Student: How does an antibody grip a site that mixes acidic and basic side chains with a flexible, glycine-rich tail? The target is a Rad60/SUMO-like domain-containing protein from grasses.

Target: MITLKVLDNEGRRAVHTMRTSDKLQALMDAYYAKASDVTYGTGTFMFDGSVRLRGCKTPADLDLNDGDEIEFYETQVGGGRGCA

Starting antibody Fv: VH: EVQLQESGPSLVKPSQTLSLTCSVTGDSITKFDWSWIRKFPGNKLEYMGYIYNDGDIYYHPSLKSRISITRDTSKNQYYLQLNSVTTEDTATYYCASNDLPVWGAGTTVTVSS VL: DIVLTQSPATLSVTPGDSVSLSCRASQSIREVLHWYQQKSHESPRLLIKYASRLESGIPSRFSGSGSGTDFTLSINSVETEDFGMYFCQQNLEEPGTFGGGTKLEIK

Modelled complex:
């Protein structure tokens, strides 16, 4: 089990504990449920400024560790969402 | 700040391969998703395909048989190849970030004999 | 593919007029619709993201509204620099698609 922290540009912080084998979609869904002013599916979750989280990946897939901070912001707007 | 610039030929003959380069400065191309977009005469815009931050690629179904998108992370560049072009491929070609509000300036490619 | 239909194709106005541009999606795209301006010989410039969120650096006379299938870009008191092409774009589903554009021109 690891705990990840999601932070947005409003200073909002959401904490999510999950197995490293669980899909990151669970973290994303939990964030959207807490951020009632944010439209579901509209954001980007980024680790360390360079590692983009996709819902179909796991913390193990991306080498995420306990206490890691995930940045949330609204995605600019081009292209697709991945994980088809 | 991230900037993109397209380069390549402005004239290509029918049946040849169109090759374009997008040079990215200001950040690593492995951080974001990137696209090739074209604007036809008459102002129709079309996504041609994307290269995702991890190197995965999406091609528009109508182009899938003749398009290739690749990258070179050491040069911080990504590329478009479009095979077997016809006059219908005449357009302004843009590279763009899918995550940041930045586009290249665009390069006009004419396909003509 | 999700089709975005923009209307009108051309909108002729005098500076100072307020205008609305329409974008209609062939199926629900929720709020995942973005608006771009493109002037002659320039690349597209993002104005509005996610239907209603003004991009940083864009004048407040621009605003967006709508959800589902019907979307509107509004310009309150058009200025001379606003003339050009306006495109809507969705990226909820692959492939991302653009509307056919609306030309805003001086009357």
């Amino acid at each position: 089990m690891i705990t990840l922290k999601v932070l947005d540009n409003e200073g909002r912080r959401a904490v999510h504990t999950m197995r490293t084998s669980d899909k990151l979609q669970a973290l994303m869904d939990a964030y959207y449920a807490k951020a009632s002013d944010v439209t579901y599916g509209t954001g980007t979750f980024m680790f360390d400024g360079s590692v983009r989280l996709r819902g179909c990946k796991t913390p193990a897939d991306l080498d995420l560790n306990d206490g890691d901070e995930i940045e949330f912001y609204e995605t600019q707007v081009g292209g697709g969402r991945g994980c088809a | 700040e991230v900037q993109l610039q397209e380069s390549g030929p402005s004239l290509v003959k029918p049946s040849q391969t169109l090759s374009l380069t997008c040079s990215v400065t200001g950040d690593s191309i492995t951080k974001f998703d990137w696209s090739w977009i074209r604007k036809f005469p008459g102002n129709k815009l079309e996504y041609m395909g994307y290269i995702y931050n991890d190197g995965d690629i999406y091609y528009h179904p109508s182009l899938k048989s003749r398009i290739s998108i690749t990258r070179d992370t050491s040069k911080n560049q990504y590329y478009l190849q479009l095979n077997s072009v016809t006059t219908e491929d005449t357009a302004t070609y843009y590279c763009a970030s899918n995550d940041l509000p930045v586009w290249g300036a665009g390069t006009t490619v004419t396909v003509s004999s | 593919d999700i089709v975005l239909t923009q209307s009108p194709a051309t909108l002729s106005v005098t500076p100072g007029d307020s205008v609305s541009l329409s974008c209609r999606a062939s199926q629900s795209i929720r709020e995942v619709l973005h608006w771009y301006q493109q002037k002659s010989h320039e690349s597209p410039r993002l104005l509005i993201k996610y239907a209603s969120r003004l991009e940083s650096g864009i004048p407040s006379r621009f605003s967006g509204s709508g959800s589902g299938t019907d979307f509107t870009l509004s310009i309150n008191s058009v200025e001379t620099e606003d003339f050009g092409m306006y495109f809507c774009q969705q990226n909820l589903e692959e492939p991302g698609t653009f509307g056919g554009g609306t030309k805003l021109e001086i009357k």

Tutor: It must complement the charges and find hydrogen-bond partners for exposed backbone. All structures and outcomes here are computed from modelled interfaces, not measured. HC and LC mark the antibody's heavy and light chains, numbered sequentially; other residues are the target's. The reference is the best design so far.

Student: The first trial is LC E31→Y/Y50→Q. LC E31 rests on T39, and LC Y50 hydrogen-bonds to the T42 and T75 backbone. Does the variant hold on as well as before?

Tutor: No, it is predicted to hold less well. No reliable pose emerges, so the cause is unclear.

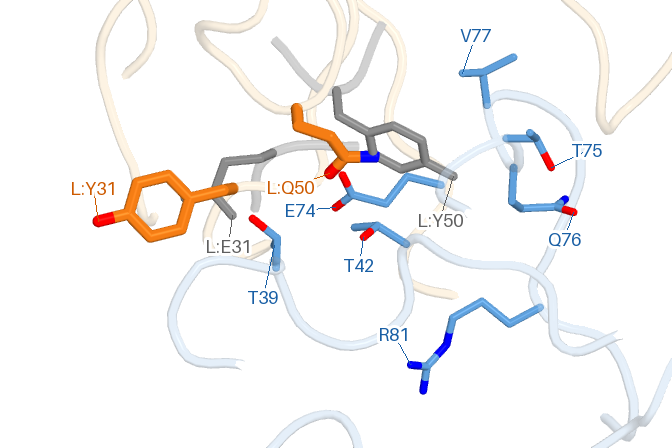
LC E31→Y/Y50→Q near T39, T42 and T75, with old side chains gray, new ones orange and target residues blue. These views use one predicted model apiece and draw its polar contacts as dashes; the text follows the consensus of the predictions, so the two can differ.

Student: In HC D99→Q/LC E55→L, the aspartate pairs with R52 and bonds to the Q76 backbone, while the glutamate grazes Q76. What is the expected outcome?

Tutor: Likely improved, and this becomes the reference. The pose shifts: HC Q99 hydrogen-bonds to T44 and lies against Y73, while LC L55 makes no lasting contact. A neutral amide may suit that surface, though the edits come together.

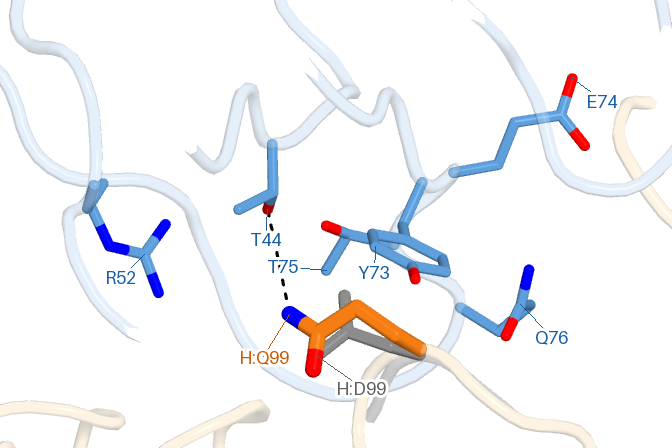
HC D99→Q near T44, R52 and Y73, with the old binder laid onto the new pose.

Student: Next is HC F32→L/LC R53→K. The phenylalanine touches Y73, and the arginine pairs with D37 and E74. Is binding better?

Tutor: Better, yes, by prediction, and both edits stay. HC L32 still meets Y73, now joined by HC L100. LC K53 keeps both salt bridges despite nearing positive R12. Smaller side chains may fit more easily, but neither earns separate credit.

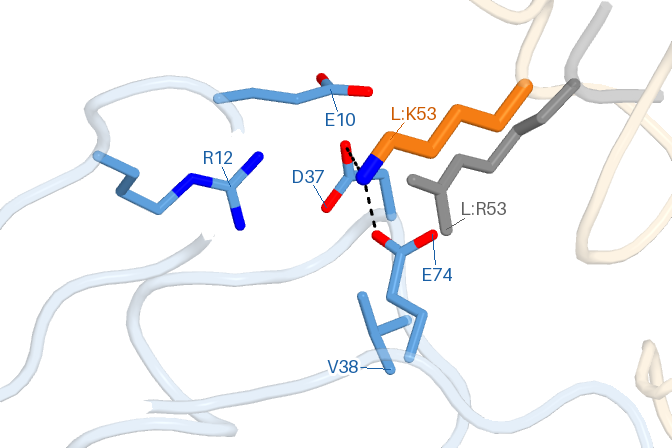
LC R53→K among E10, R12, D37 and E74.

Student: HC Q99 now lies against Y73 and T75. Is it correct that HC Q99→D outperforms the reference?

Tutor: Incorrect; it is predicted to underperform badly, with no dependable pose. This lone reversal supports glutamine, perhaps because aspartate is shorter and brings negative charge near E74.

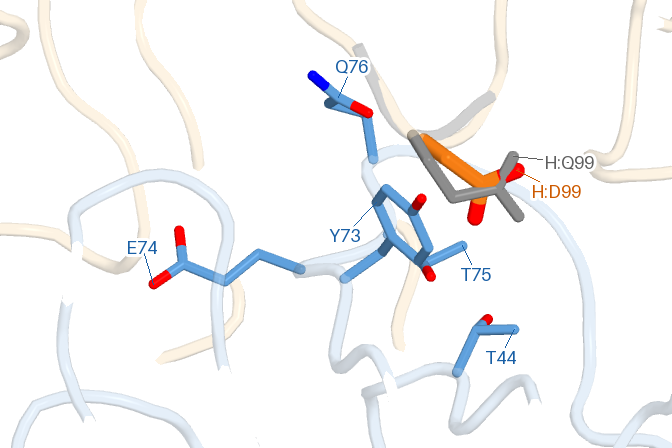
HC Q99→D near T44, Y73 and E74, with the variant laid onto the earlier pose.

Student: LC L92 has no stable target contact. Does LC L92→H hold on as well?

Tutor: Yes, and even better in the prediction, so it carries forward. The histidine makes no stable contact either. LC R30 gains packing on T39 and LC N91 loses a bond to T75, which hardly explains the improvement.

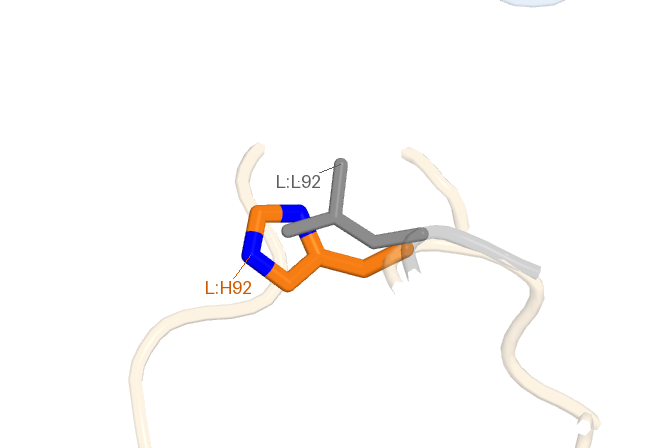
LC L92→H, with no target residue close enough to draw.

Student: What is expected of LC V32→I/H34→Y? The valine touches T39 and T42, the histidine Q76.

Tutor: Likely impaired. Both keep their contacts, and LC Y34 adds a bond to the T75 backbone. However, LC R30 leaves T39, and LC K53 loses a salt bridge it has by now with E10. Extra bulk may displace neighbours.

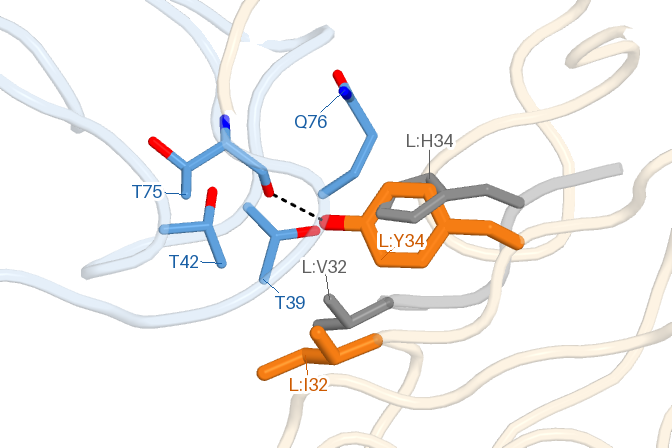
LC V32→I/H34→Y beside T39, T42, T75 and Q76.

Student: HC D56 pairs with R81, and LC E31 hydrogen-bonds to T39. Is binding better after HC D56→L/LC E31→W?

Tutor: No, it is computed to be far worse. The leucine only brushes R81, and the tryptophan merely leans on T39. Losing either polar interaction could be responsible.

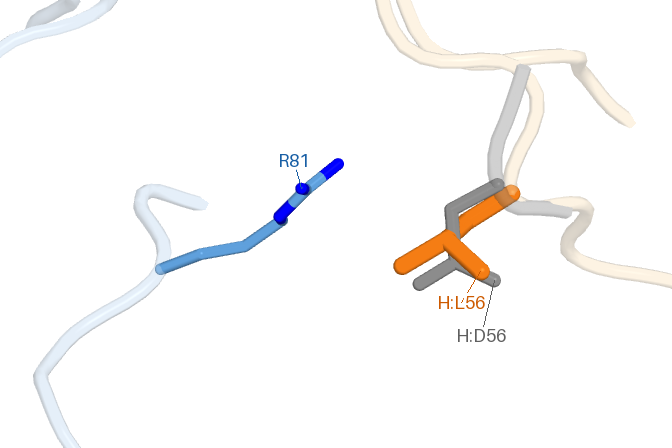
HC D56→L beside R81.

Student: HC Y50 touches G78, while LC Y50 covers V38, T39, T42 and E74 and hydrogen-bonds to T42. Does HC Y50→F/LC Y50→A outperform the reference?

Tutor: It underperforms by a wide predicted margin. HC F50 packs against V77 and G78, but LC A50 scarcely reaches T39. Removing that broad light-chain ring is the likelier cost.

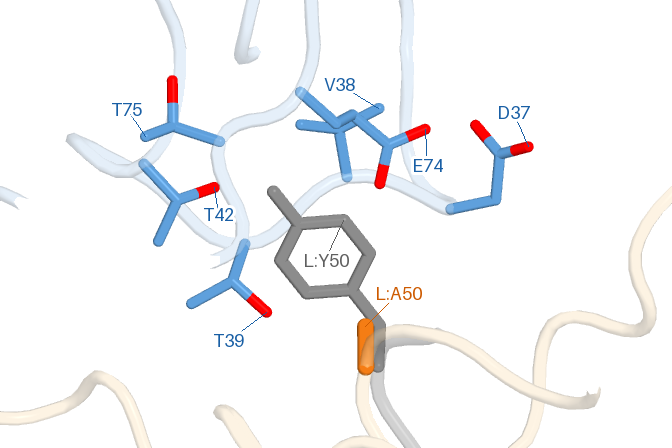
LC Y50→A facing V38, T39, T42 and E74.

Student: HC Y52 rests on R81, and LC E31 bonds to T39. Does HC Y52→W/LC E31→Y hold on as well?

Tutor: No, its modelled hold is much weaker. HC W52 reaches both R52 and R81, but LC Y31 finds no steady partner, and neighbouring light-chain contacts disappear. An aromatic may fit poorly there, though it is never tried alone.

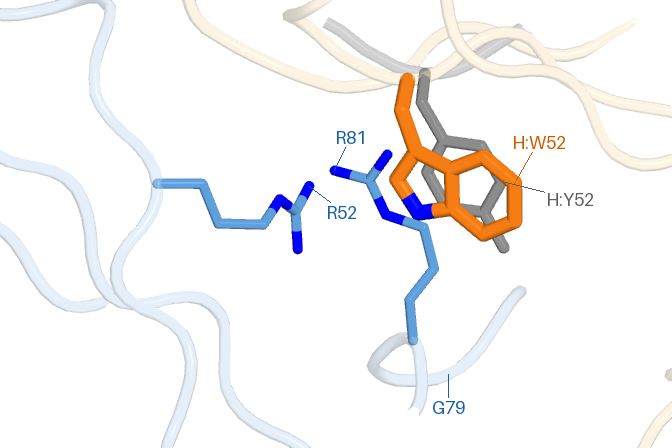
HC Y52→W near R52, G79 and R81.

Student: What is expected of HC D33→T/Y52→H, where the aspartate pairs with R52 and the tyrosine meets R81?

Tutor: Likely severely impaired, with no trustworthy pose. Threonine cannot balance arginine's charge, and histidine offers less ring surface; either might matter.

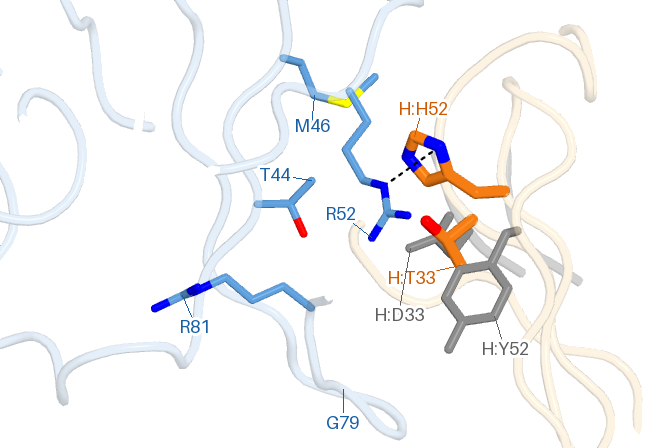
HC D33→T/Y52→H near M46, R52 and R81.

Student: LC G96 just skims V77. Is binding better after LC G96→A?

Tutor: Not better; it is predicted to be about unchanged, so glycine stays. Alanine also only skims V77, suggesting that a methyl group fits but adds little.

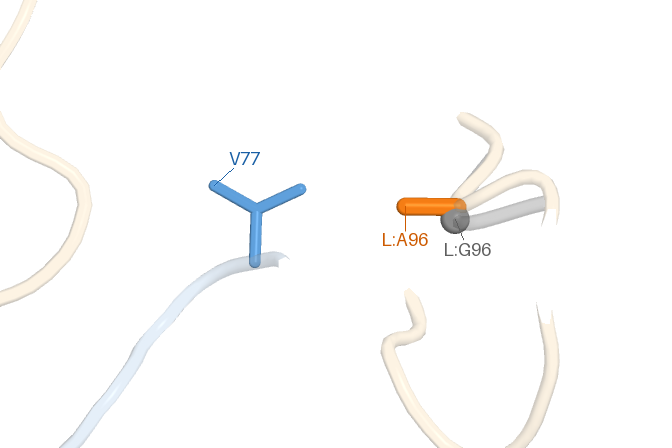
LC G96→A beside V77.

Student: Is it correct that LC V32→I alone, at the valine touching T39 and T42, beats the reference?

Tutor: Incorrect; it is expected to underperform. Isoleucine keeps only T39, while LC R30 loses its packing on T39 and LC Y50 on V38. Both isoleucine variants fare worse, suggesting little spare room here.

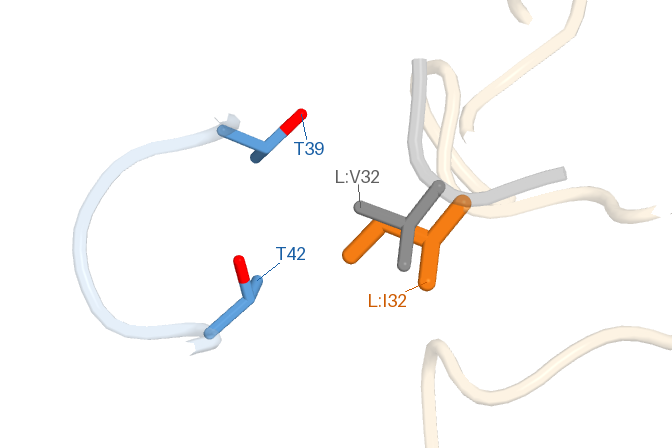
LC V32→I beside T39 and T42.

Student: HC Y52 lies on R81, and LC K53 pairs with E10, D37 and E74. Does HC Y52→Q/LC K53→N hold on as well?

Tutor: No, far less well by prediction. HC Q52 bonds to R54 and LC N53 to the D37 backbone, but lysine's salt bridges vanish, as does the one between HC D54 and R81. Neutral hydrogen bonds probably cannot replace them.

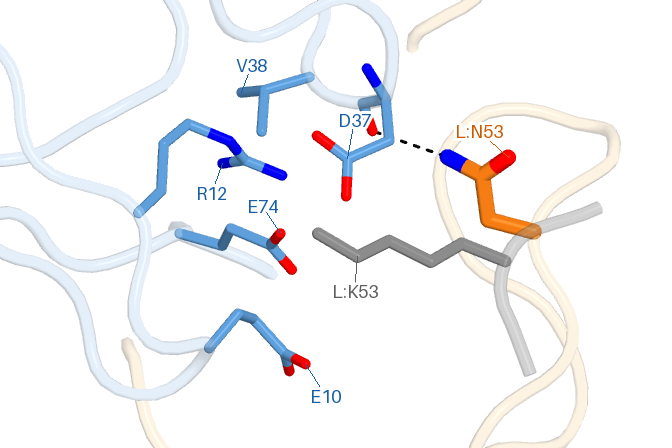
LC K53→N among E10, R12, D37 and E74.

Student: HC K31 touches G49. LC N91 packs against Q76 and V77 and bonds to the G78 backbone. What is expected of HC K31→Y/LC N91→D?

Tutor: Likely greatly impaired, despite new contacts. HC Y31 adds M46, E71 and Y73, and LC D91 adds a bond to the G79 backbone. Burying a charge against the tail may be costly, but the contacts don't settle it.

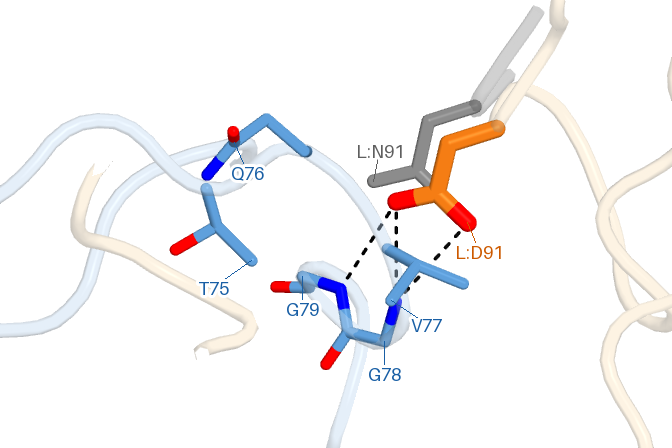
LC N91→D along Q76, V77, G78 and G79.

Student: HC D54 and HC D56 both pair with R81. Is binding better after HC D54→V/D56→E?

Tutor: No, the prediction is much worse. HC E56 keeps its salt bridge, but HC V54 loses touch with the target. R81 seems to favor two acidic partners, although glutamate's extra length could also matter.

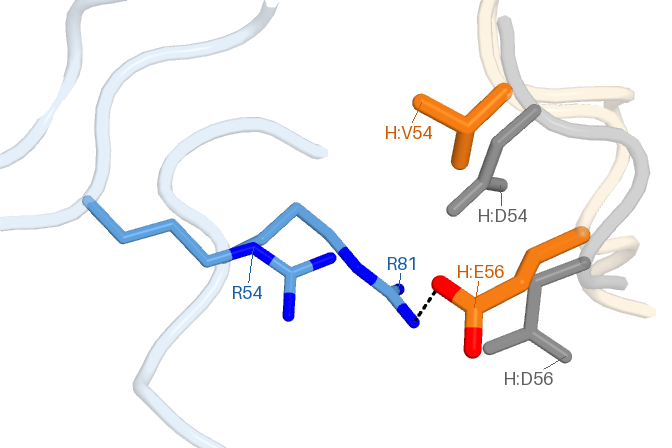
HC D54→V/D56→E near R54 and R81.

Student: Which design is best overall?

Tutor: The one carrying HC F32→L/D99→Q and LC R53→K/E55→L/L92→H. It is predicted to bind far better than the start, with a confidently modelled interface.

Final design: VH: EVQLQESGPSLVKPSQTLSLTCSVTGDSITKLDWSWIRKFPGNKLEYMGYIYNDGDIYYHPSLKSRISITRDTSKNQYYLQLNSVTTEDTATYYCASNQLPVWGAGTTVTVSS VL: DIVLTQSPATLSVTPGDSVSLSCRASQSIREVLHWYQQKSHESPRLLIKYASKLLSGIPSRFSGSGSGTDFTLSINSVETEDFGMYFCQQNHEEPGTFGGGTKLEIK

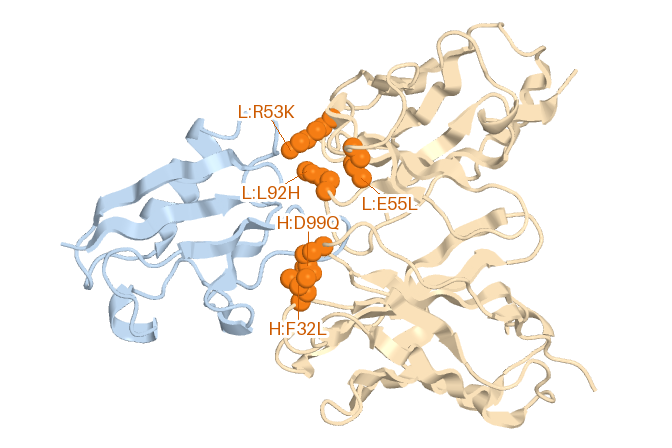
The final complex, with the target pale blue, the binder pale orange and changed side chains as orange spheres.

Student: What does this target want from a binder?

Tutor: The predictions favor matched charges: HC D33 for R52, HC D54 and HC D56 for R81, and LC K53 for E10, D37 and E74. Around Y73 they favor neutral HC Q99, which also bonds to T44, alongside leucines at HC 32 and 100.

The surface around T39 and T42 appears to suit the broad ring of LC Y50, compact LC V32 and polar LC E31. The tail's backbone takes hydrogen bonds from the amide-bearing residues HC N98, LC Q89 and LC N91, while HC Y52 lies against R81.

The clearest things to avoid are aspartate at HC 99 and isoleucine at LC 32. Paired edits also argue, less firmly, against aromatics at LC 31, an acid at LC 91, replacing either LC Y50 or HC Y52, and neutralizing those matched charges.